The target is DNA-binding protein HU-2.

Target sequence: MGKTFSKSDLVDAVAAQTGFAKTNVKDMLDATLGVITAQTEAGSKVTLMGFGSFEQRQKKARMGRNPATGEQVEIPASAHLAFKPAKPKKS

Starting binder sequence: SDYIRRLRAAESPKEVLEVGKDIIREIGKEYGDSEDVIRIFEEAMKLMPSRKLAIMLLAFFLALVRLATGGRSKHDRLIRAVIEEGRRVAAQ

This is the structural model for those sequences.
Amino acid sequence: MGKTFSKSDLVDAVAAQTGFAKTNVKDMLDATLGVITAQTEAGSKVTLMGFGSFEQRQKKARMGRNPATGEQVEIPASAHLAFKPAKPKKS
Amino acid sequence: SDYIRRLRAAESPKEVLEVGKDIIREIGKEYGDSEDVIRIFEEAMKLMPSRKLAIMLLAFFLALVRLATGGRSKHDRLIRAVIEEGRRVAAQ
């Protein structure tokens, strides 16, 4: 991928390859992304052949400081989905 | 070996799933790890109530692989054949 595709651009490209209605492509893409999200939230790394991998990254609970009082407070743990591209494979 | 014949012979989403897993595993030999893709395919397949939609889902997955690899996989002929089968059943 040389540049950012929107979700709509991806739907268009897949619809062109398959001949599927764009709504069917969108539904299949949403289902696939939903599964990826659920798997990574369960702690699994998800690898797509030739594309890359998805995993949930954790920001651990940590201590911060209330700027108004100077009092130390806990900032809760959080999580986000991270993507790591596959190494190039051209042959 | 003759994955397209097996795919056309599949009579249910479950049978499509089994052929699709074999296809994904074959392609995965080139990339070293197919088990995550197979797991995603299995879960998404649960949402496909018919043979037609199951074949279309498999073709959708391989279309994504083809876009990601730029059509340069050693298995591109197989990938394209599955996509064409999806196109054929979608037209029915």

All structures and binding effects described here are computed predictions, not experimental measurements.

## Trial 1: position 44

Under A44V, predicted affinity for the target goes up relative to the starting design. Ala44, in binder helix 3, only grazes target Val35, whereas valine rests against Ala31, Thr32 and Val35 on a target helix. Its added methyl groups probably fill space that alanine leaves empty. The swap is kept, and this variant becomes the reference, the best design so far and the basis for the next trial.

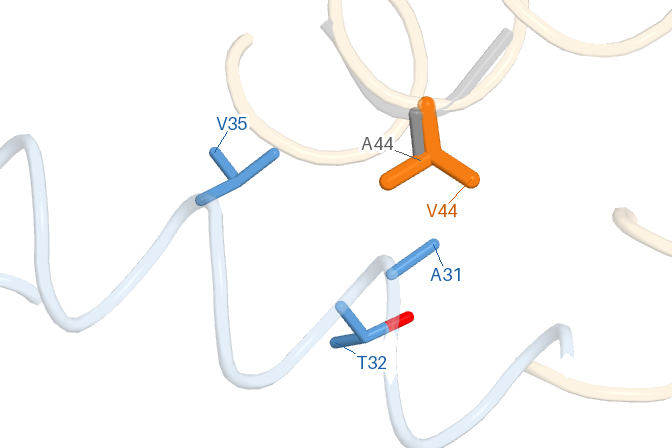
A44V beside target Ala31, Thr32 and Val35, with the old side chain in gray, the new one in orange and target residues in blue. Throughout, dashed lines are the polar contacts of just the one model drawn; a bond that most other predictions lack is treated as absent in the text.

## Trial 2: positions 31, 36, 63 and 68

Y31G/D36E/A63Y/A68D in the binder produces far looser predicted binding than the reference. Gly31 gives up the tyrosine's contacts with target Met49 and Gly50. Glu36 hydrogen-bonds to target Thr47 but loses the aspartate's bond to its backbone. Tyr63 spreads across target Val14, Gln17 and Thr18, and Asp68 meets target Gly50 where alanine met Phe51. Removing an aromatic ring and placing a charge near a nonpolar surface are plausible costs, but no swap is isolated. None is kept.

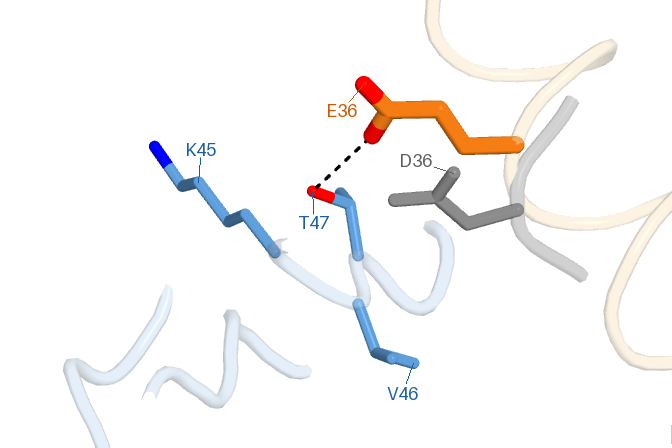
D36E with target Lys45, Val46 and Thr47.

## Trial 3: position 87

For variant R87Y, computed affinity is similar to that of the reference. Arg87, in binder helix 5, hydrogen-bonds to the backbone of target Gln17 and lies against Thr18. Tyrosine instead meets Gly19 in the adjoining target loop, apparently an even exchange. Arg87 stays.

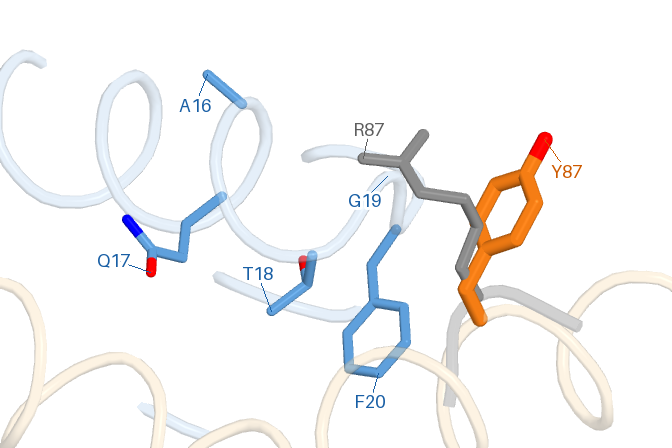
R87Y with the target segment from Ala16 to Phe20.

## Trial 4: position 37

Under V37T, modelled affinity rises. Val37, in binder helix 3, makes nonpolar contact with target Leu48 and Met49. Threonine is nearly the same size and stays against Met49, while adding a hydrogen bond to that residue's backbone. Satisfying a main-chain polar group without extra bulk probably explains the gain. V37T joins A44V in the reference.

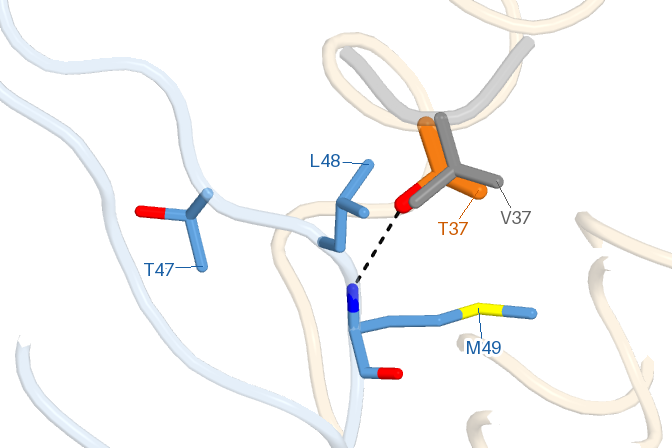
V37T with target Thr47, Leu48 and Met49.

## Trial 5: position 43

E43L gives predicted binding equivalent to that of the reference. Glu43, in binder helix 3, already leans on target Val35, and leucine extends the contact to Gln39. The glutamate's methylene groups may supply most of the useful nonpolar surface here. The swap is not kept.

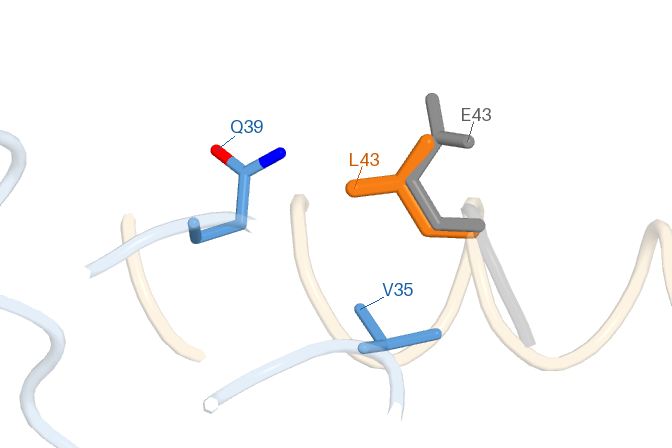
E43L with target Val35 and Gln39.

## Trial 6: positions 36, 40, 47 and 87

Variant D36A/I40L/L47F/R87N has higher predicted affinity than the reference. In binder helix 3, Ala36 gives up a hydrogen bond to the backbone of target Thr47. Leu40 retains target Val35 and Val46 from the isoleucine's broader footprint, and Phe47 settles against target Ala31, which leucine only brushed. In helix 5, Asn87 bonds to the target backbone at Thr18, where arginine used Gln17.

Meanwhile, binder Phe61, Leu64 and Val65 come into contact with target Leu48. This repacking may outweigh the lost contacts, although no single swap can be credited. All four enter the reference.

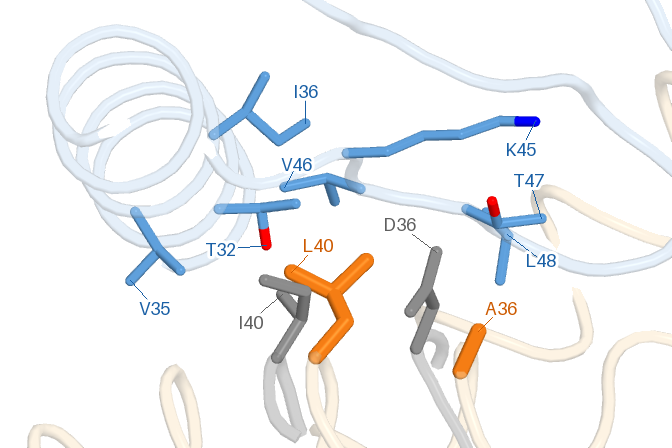
I40L and D36A with target residues including Val35, Ile36, Val46, Thr47 and Leu48.

## Trial 7: position 30

Under E30W, predicted affinity holds steady. Glu30, in binder helix 2, hydrogen-bonds through its backbone to target Lys89. Tryptophan instead lies against target Lys89 and Ser91, a polar terminal stretch that probably offers a large ring little burial. Glu30 stays.

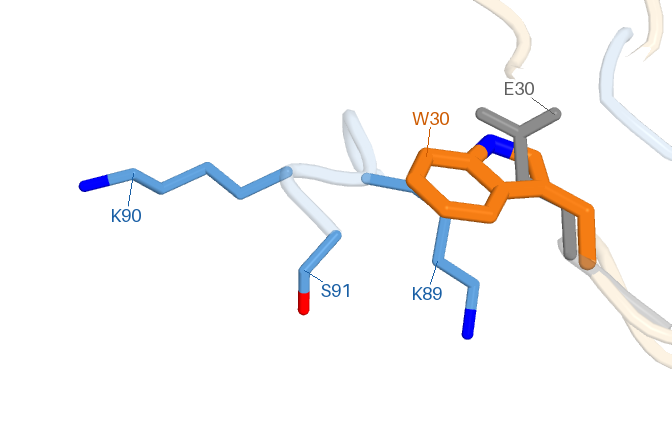
E30W with target Lys89, Lys90 and Ser91.

## Trial 8: position 30 again

E30K produces modelled binding comparable to that of the reference. The backbone hydrogen bond to target Lys89 gives way to glancing contact with Lys89 and Ser91. Since even a charge reversal is tolerated, attraction between the glutamate and this lysine-rich tail seems to matter little. The reference is unchanged.

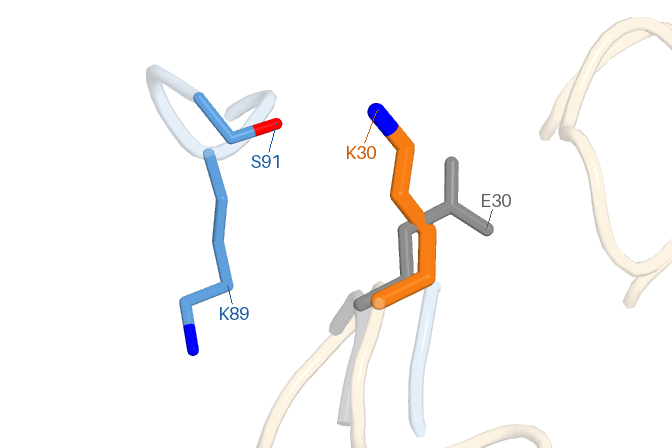
E30K with target Lys89 and Ser91.

## Trial 9: position 63

For variant A63N, computed affinity is lower than for the reference. Ala63, in binder helix 4, sits against target Gln17. Asparagine hydrogen-bonds to that residue and reaches Thr18, but along the same helix binder Phe61, Arg66 and Leu67 lose contact with target Leu48, Gln17 and Ala13, respectively. The larger side chain may disturb how the helix sits, at a cost the new bond does not repay. Ala63 is retained.

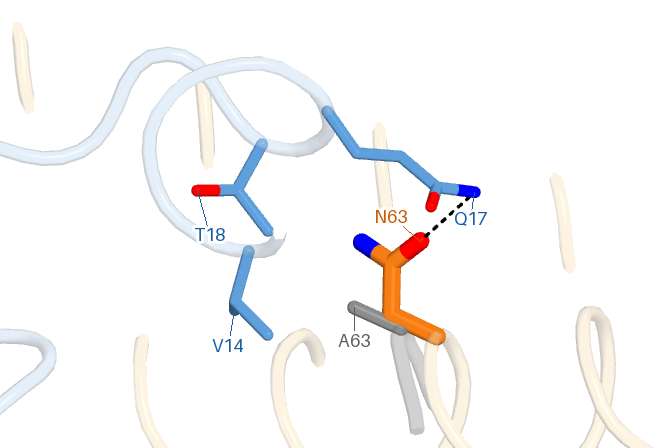
A63N with target Val14, Gln17 and Thr18.

## Trial 10: position 90

Under A90G, expected affinity is about the same. Ala90, near the end of binder helix 5, touches target Phe20, while glycine makes no lasting contact with the target. The methyl group appears dispensable, perhaps because binder Met56 also covers Phe20. The swap is not carried forward.

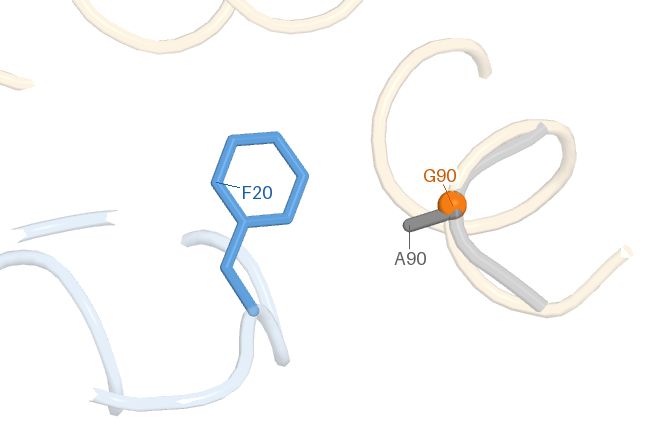
A90G with target Phe20.

## Trial 11: position 31

Y31L yields predicted binding on a par with the reference. Tyr31, in binder helix 2, rests on target Gly50, and leucine shifts the contact to neighboring Met49. Either side chain seems able to cover part of this target loop, so the aromatic ring is probably not essential. Tyr31 stays.

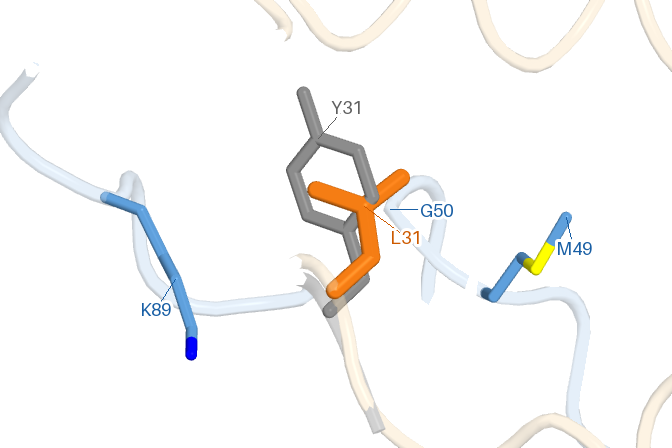
Y31L with target Met49, Gly50 and Lys89.

## Trial 12: positions 56, 66, 74 and 83

Variant M56V/R66N/K74T/I83Q shows lower modelled affinity than the reference. In binder helix 4, Val56 keeps target Phe20 and Met28 but no longer reaches Asn24, and Asn66 loses the arginine's contact with target Gln17. Gln83 only skims target Thr18 and Phe20, where isoleucine sat against Gln17 and Thr18. Thr74, in a binder loop, adds a faint contact with target Lys89. Thinner packing around target Gln17 and Thr18 may contribute, but the four effects cannot be separated. The set is dropped.

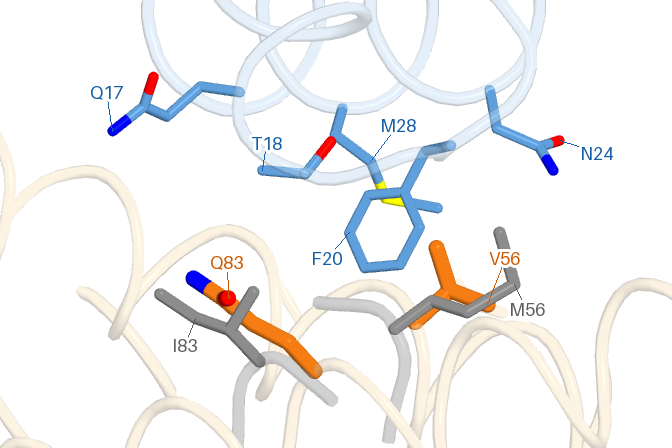
M56V and I83Q with target Gln17, Thr18, Phe20, Asn24 and Met28.

## Trial 13: position 24

Under I24E, predicted affinity goes down. Ile24, in binder helix 2, lies against target Met49, and so does the glutamate, although binder Asp33 loses its contact with that methionine. The likely problem is chemical: a carboxylate sheds water at a cost that a nonpolar partner cannot offset. Ile24 is retained.

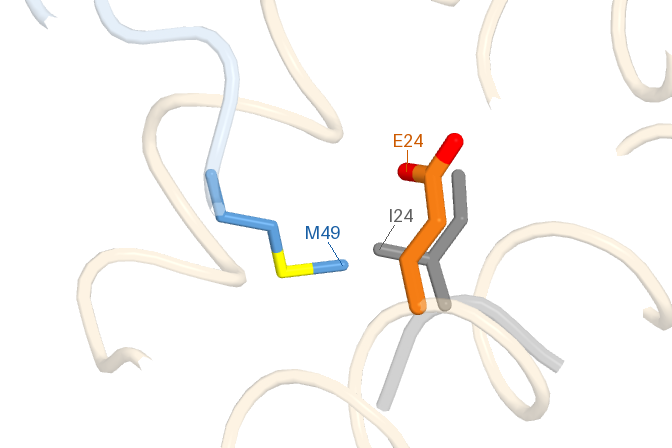
I24E with target Met49.

## Trial 14: position 47

F47L produces computed binding equivalent to that of the reference. This swap restores the starting residue in binder helix 3, and leucine now contacts target Ala31 as phenylalanine does. The reversal suggests that L47F is not needed for the gain in trial 6. Phe47 remains in the reference.

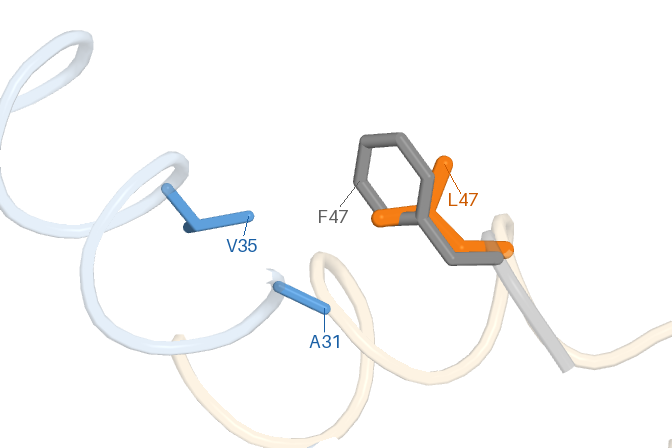
F47L with target Ala31 and Val35.

## Trial 15: position 32

For variant G32F, predicted affinity is far lower than for the reference. Gly32, in the loop after binder helix 2, lightly touches target Met49, whereas phenylalanine finds no stable partner on the target. The flanking binder residues Tyr31 and Asp33 also lose target Gly50 and Met49, respectively. Glycine permits backbone angles that are unfavorable for other residues, so the swap may distort the turn that positions these neighbors. Gly32 stays.

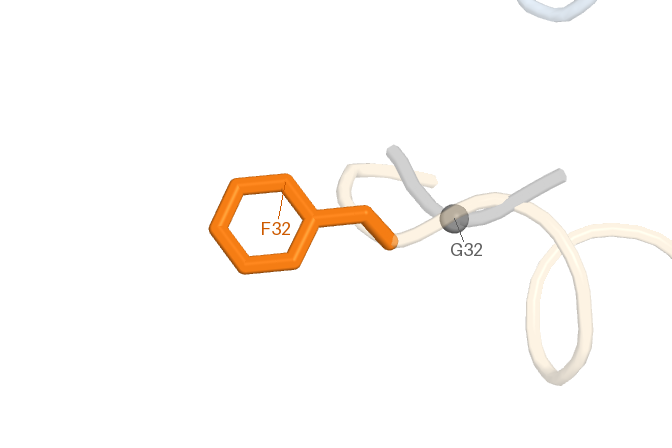
G32F, with no target residue near enough to be drawn.

## Trial 16: position 66

Under R66S, modelled affinity holds level. Arg66, in binder helix 4, lies alongside target Gln17, and serine hydrogen-bonds to the same residue. Glutamine offers both methylene surface and a polar amide, and the two ways of engaging it appear comparable here. The swap is not kept.

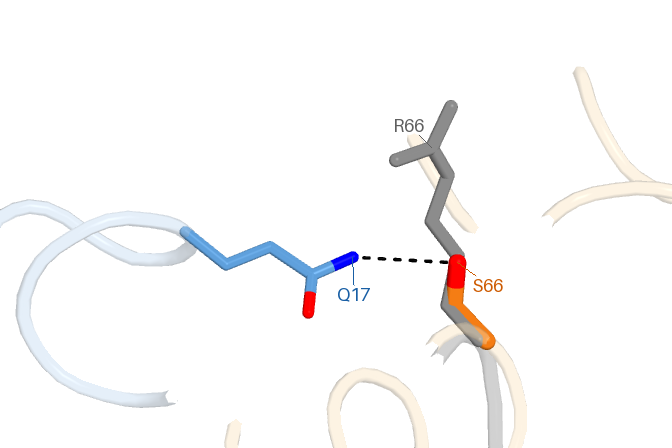
R66S with target Gln17.

## Trial 17: position 64

L64M leaves predicted binding much as it is in the reference. Leu64, in binder helix 4, contacts target Leu48, and the longer, more flexible methionine also reaches Phe51. Both seem to suit this nonpolar patch, with no evident benefit from the extra reach. Leu64 stays.

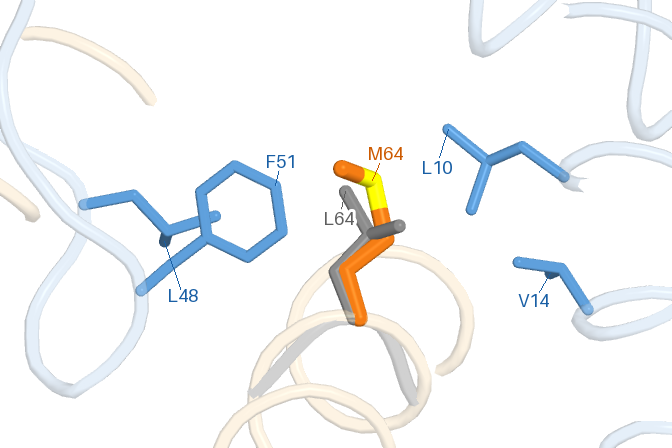
L64M with target Leu10, Val14, Leu48 and Phe51.

## Trial 18: position 86

Variant G86I has lower computed affinity than the reference. Gly86, in binder helix 5, scarcely meets target Phe20, and isoleucine makes fuller contact with it. Contacts elsewhere shift in both directions: binder Ala59 gains Phe20, for example, while Val65 and Arg66 lose target Leu48 and Gln17. The added bulk may push the binder into a poorer fit, though the contacts do not settle the cause. Gly86 is retained.

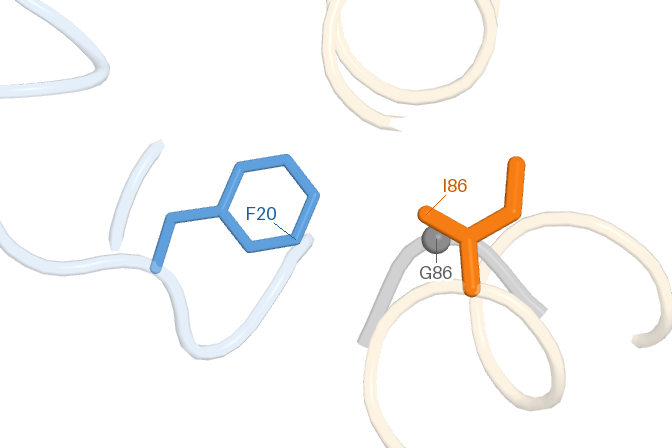
G86I with target Phe20.

## Trial 19: positions 37, 63, 86 and 87

Under T37V/A63L/G86A/N87R, predicted affinity falls sharply. Binder Val37 forfeits the hydrogen bond to the backbone of target Met49, and Leu63 only brushes target Gln17 and Thr18, where alanine sat against Gln17. Ala86 gains contact with target Phe20, and Arg87 bonds to the target backbone at Gln17 as well as Thr18. Binder Leu64 and Val65, however, leave target Leu48. Trials 4 and 9 make positions 37 and 63 plausible contributors, but the loss cannot be apportioned. None of the swaps is kept.

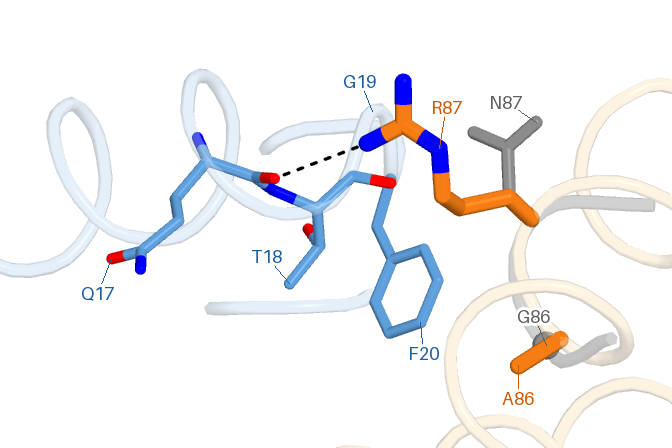
N87R and G86A with target Gln17, Thr18, Gly19 and Phe20.

## Final design and target preferences

The best design is the trial 6 variant, which carries D36A/V37T/I40L/A44V/L47F/R87N and is predicted to bind far better than the starting design.

Final binder sequence: SDYIRRLRAAESPKEVLEVGKDIIREIGKEYGDSEATIRLFEEVMKFMPSRKLAIMLLAFFLALVRLATGGRSKHDRLIRAVIEEGNRVAAQ

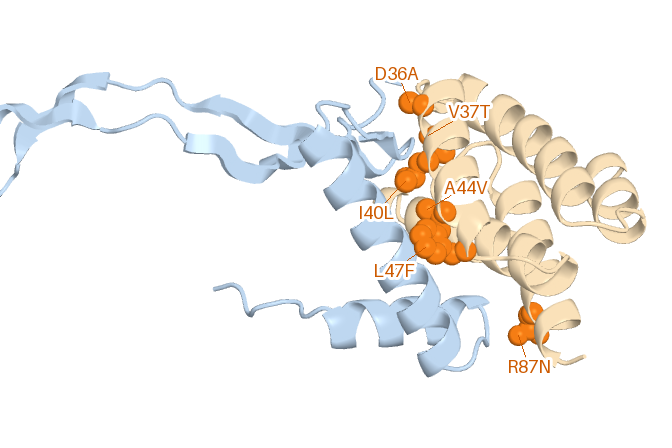
The final complex, with the target in pale blue, the binder in pale orange and side chains that differ from the start as orange spheres.

The predictions favor a largely nonpolar face built from binder helices 3 and 4. On helix 3, Leu40 meets target Val35 and Val46, and valine outperforms alanine at position 44 against target Ala31, Thr32 and Val35. On helix 4, Met56, Leu57 and Phe60 cover target Met28, while Phe61, Leu64 and Val65 gather around target Leu48, although most of these positions are not varied individually. Around target Met49, the models prefer nonpolar isoleucine at binder position 24, glycine in the turn at 32, and threonine at 37 to hydrogen-bond to the target backbone.

Binder positions 30, 31, 43, 47, 64, 66, 87 and 90 tolerate the single swaps tried without a predicted gain. The predictions argue against a negative charge at position 24, a bulky residue at 32, and larger side chains in place of Ala63 or Gly86. At those last two sites they favor staying small, even when a larger residue offers a new hydrogen bond or more contact with the target.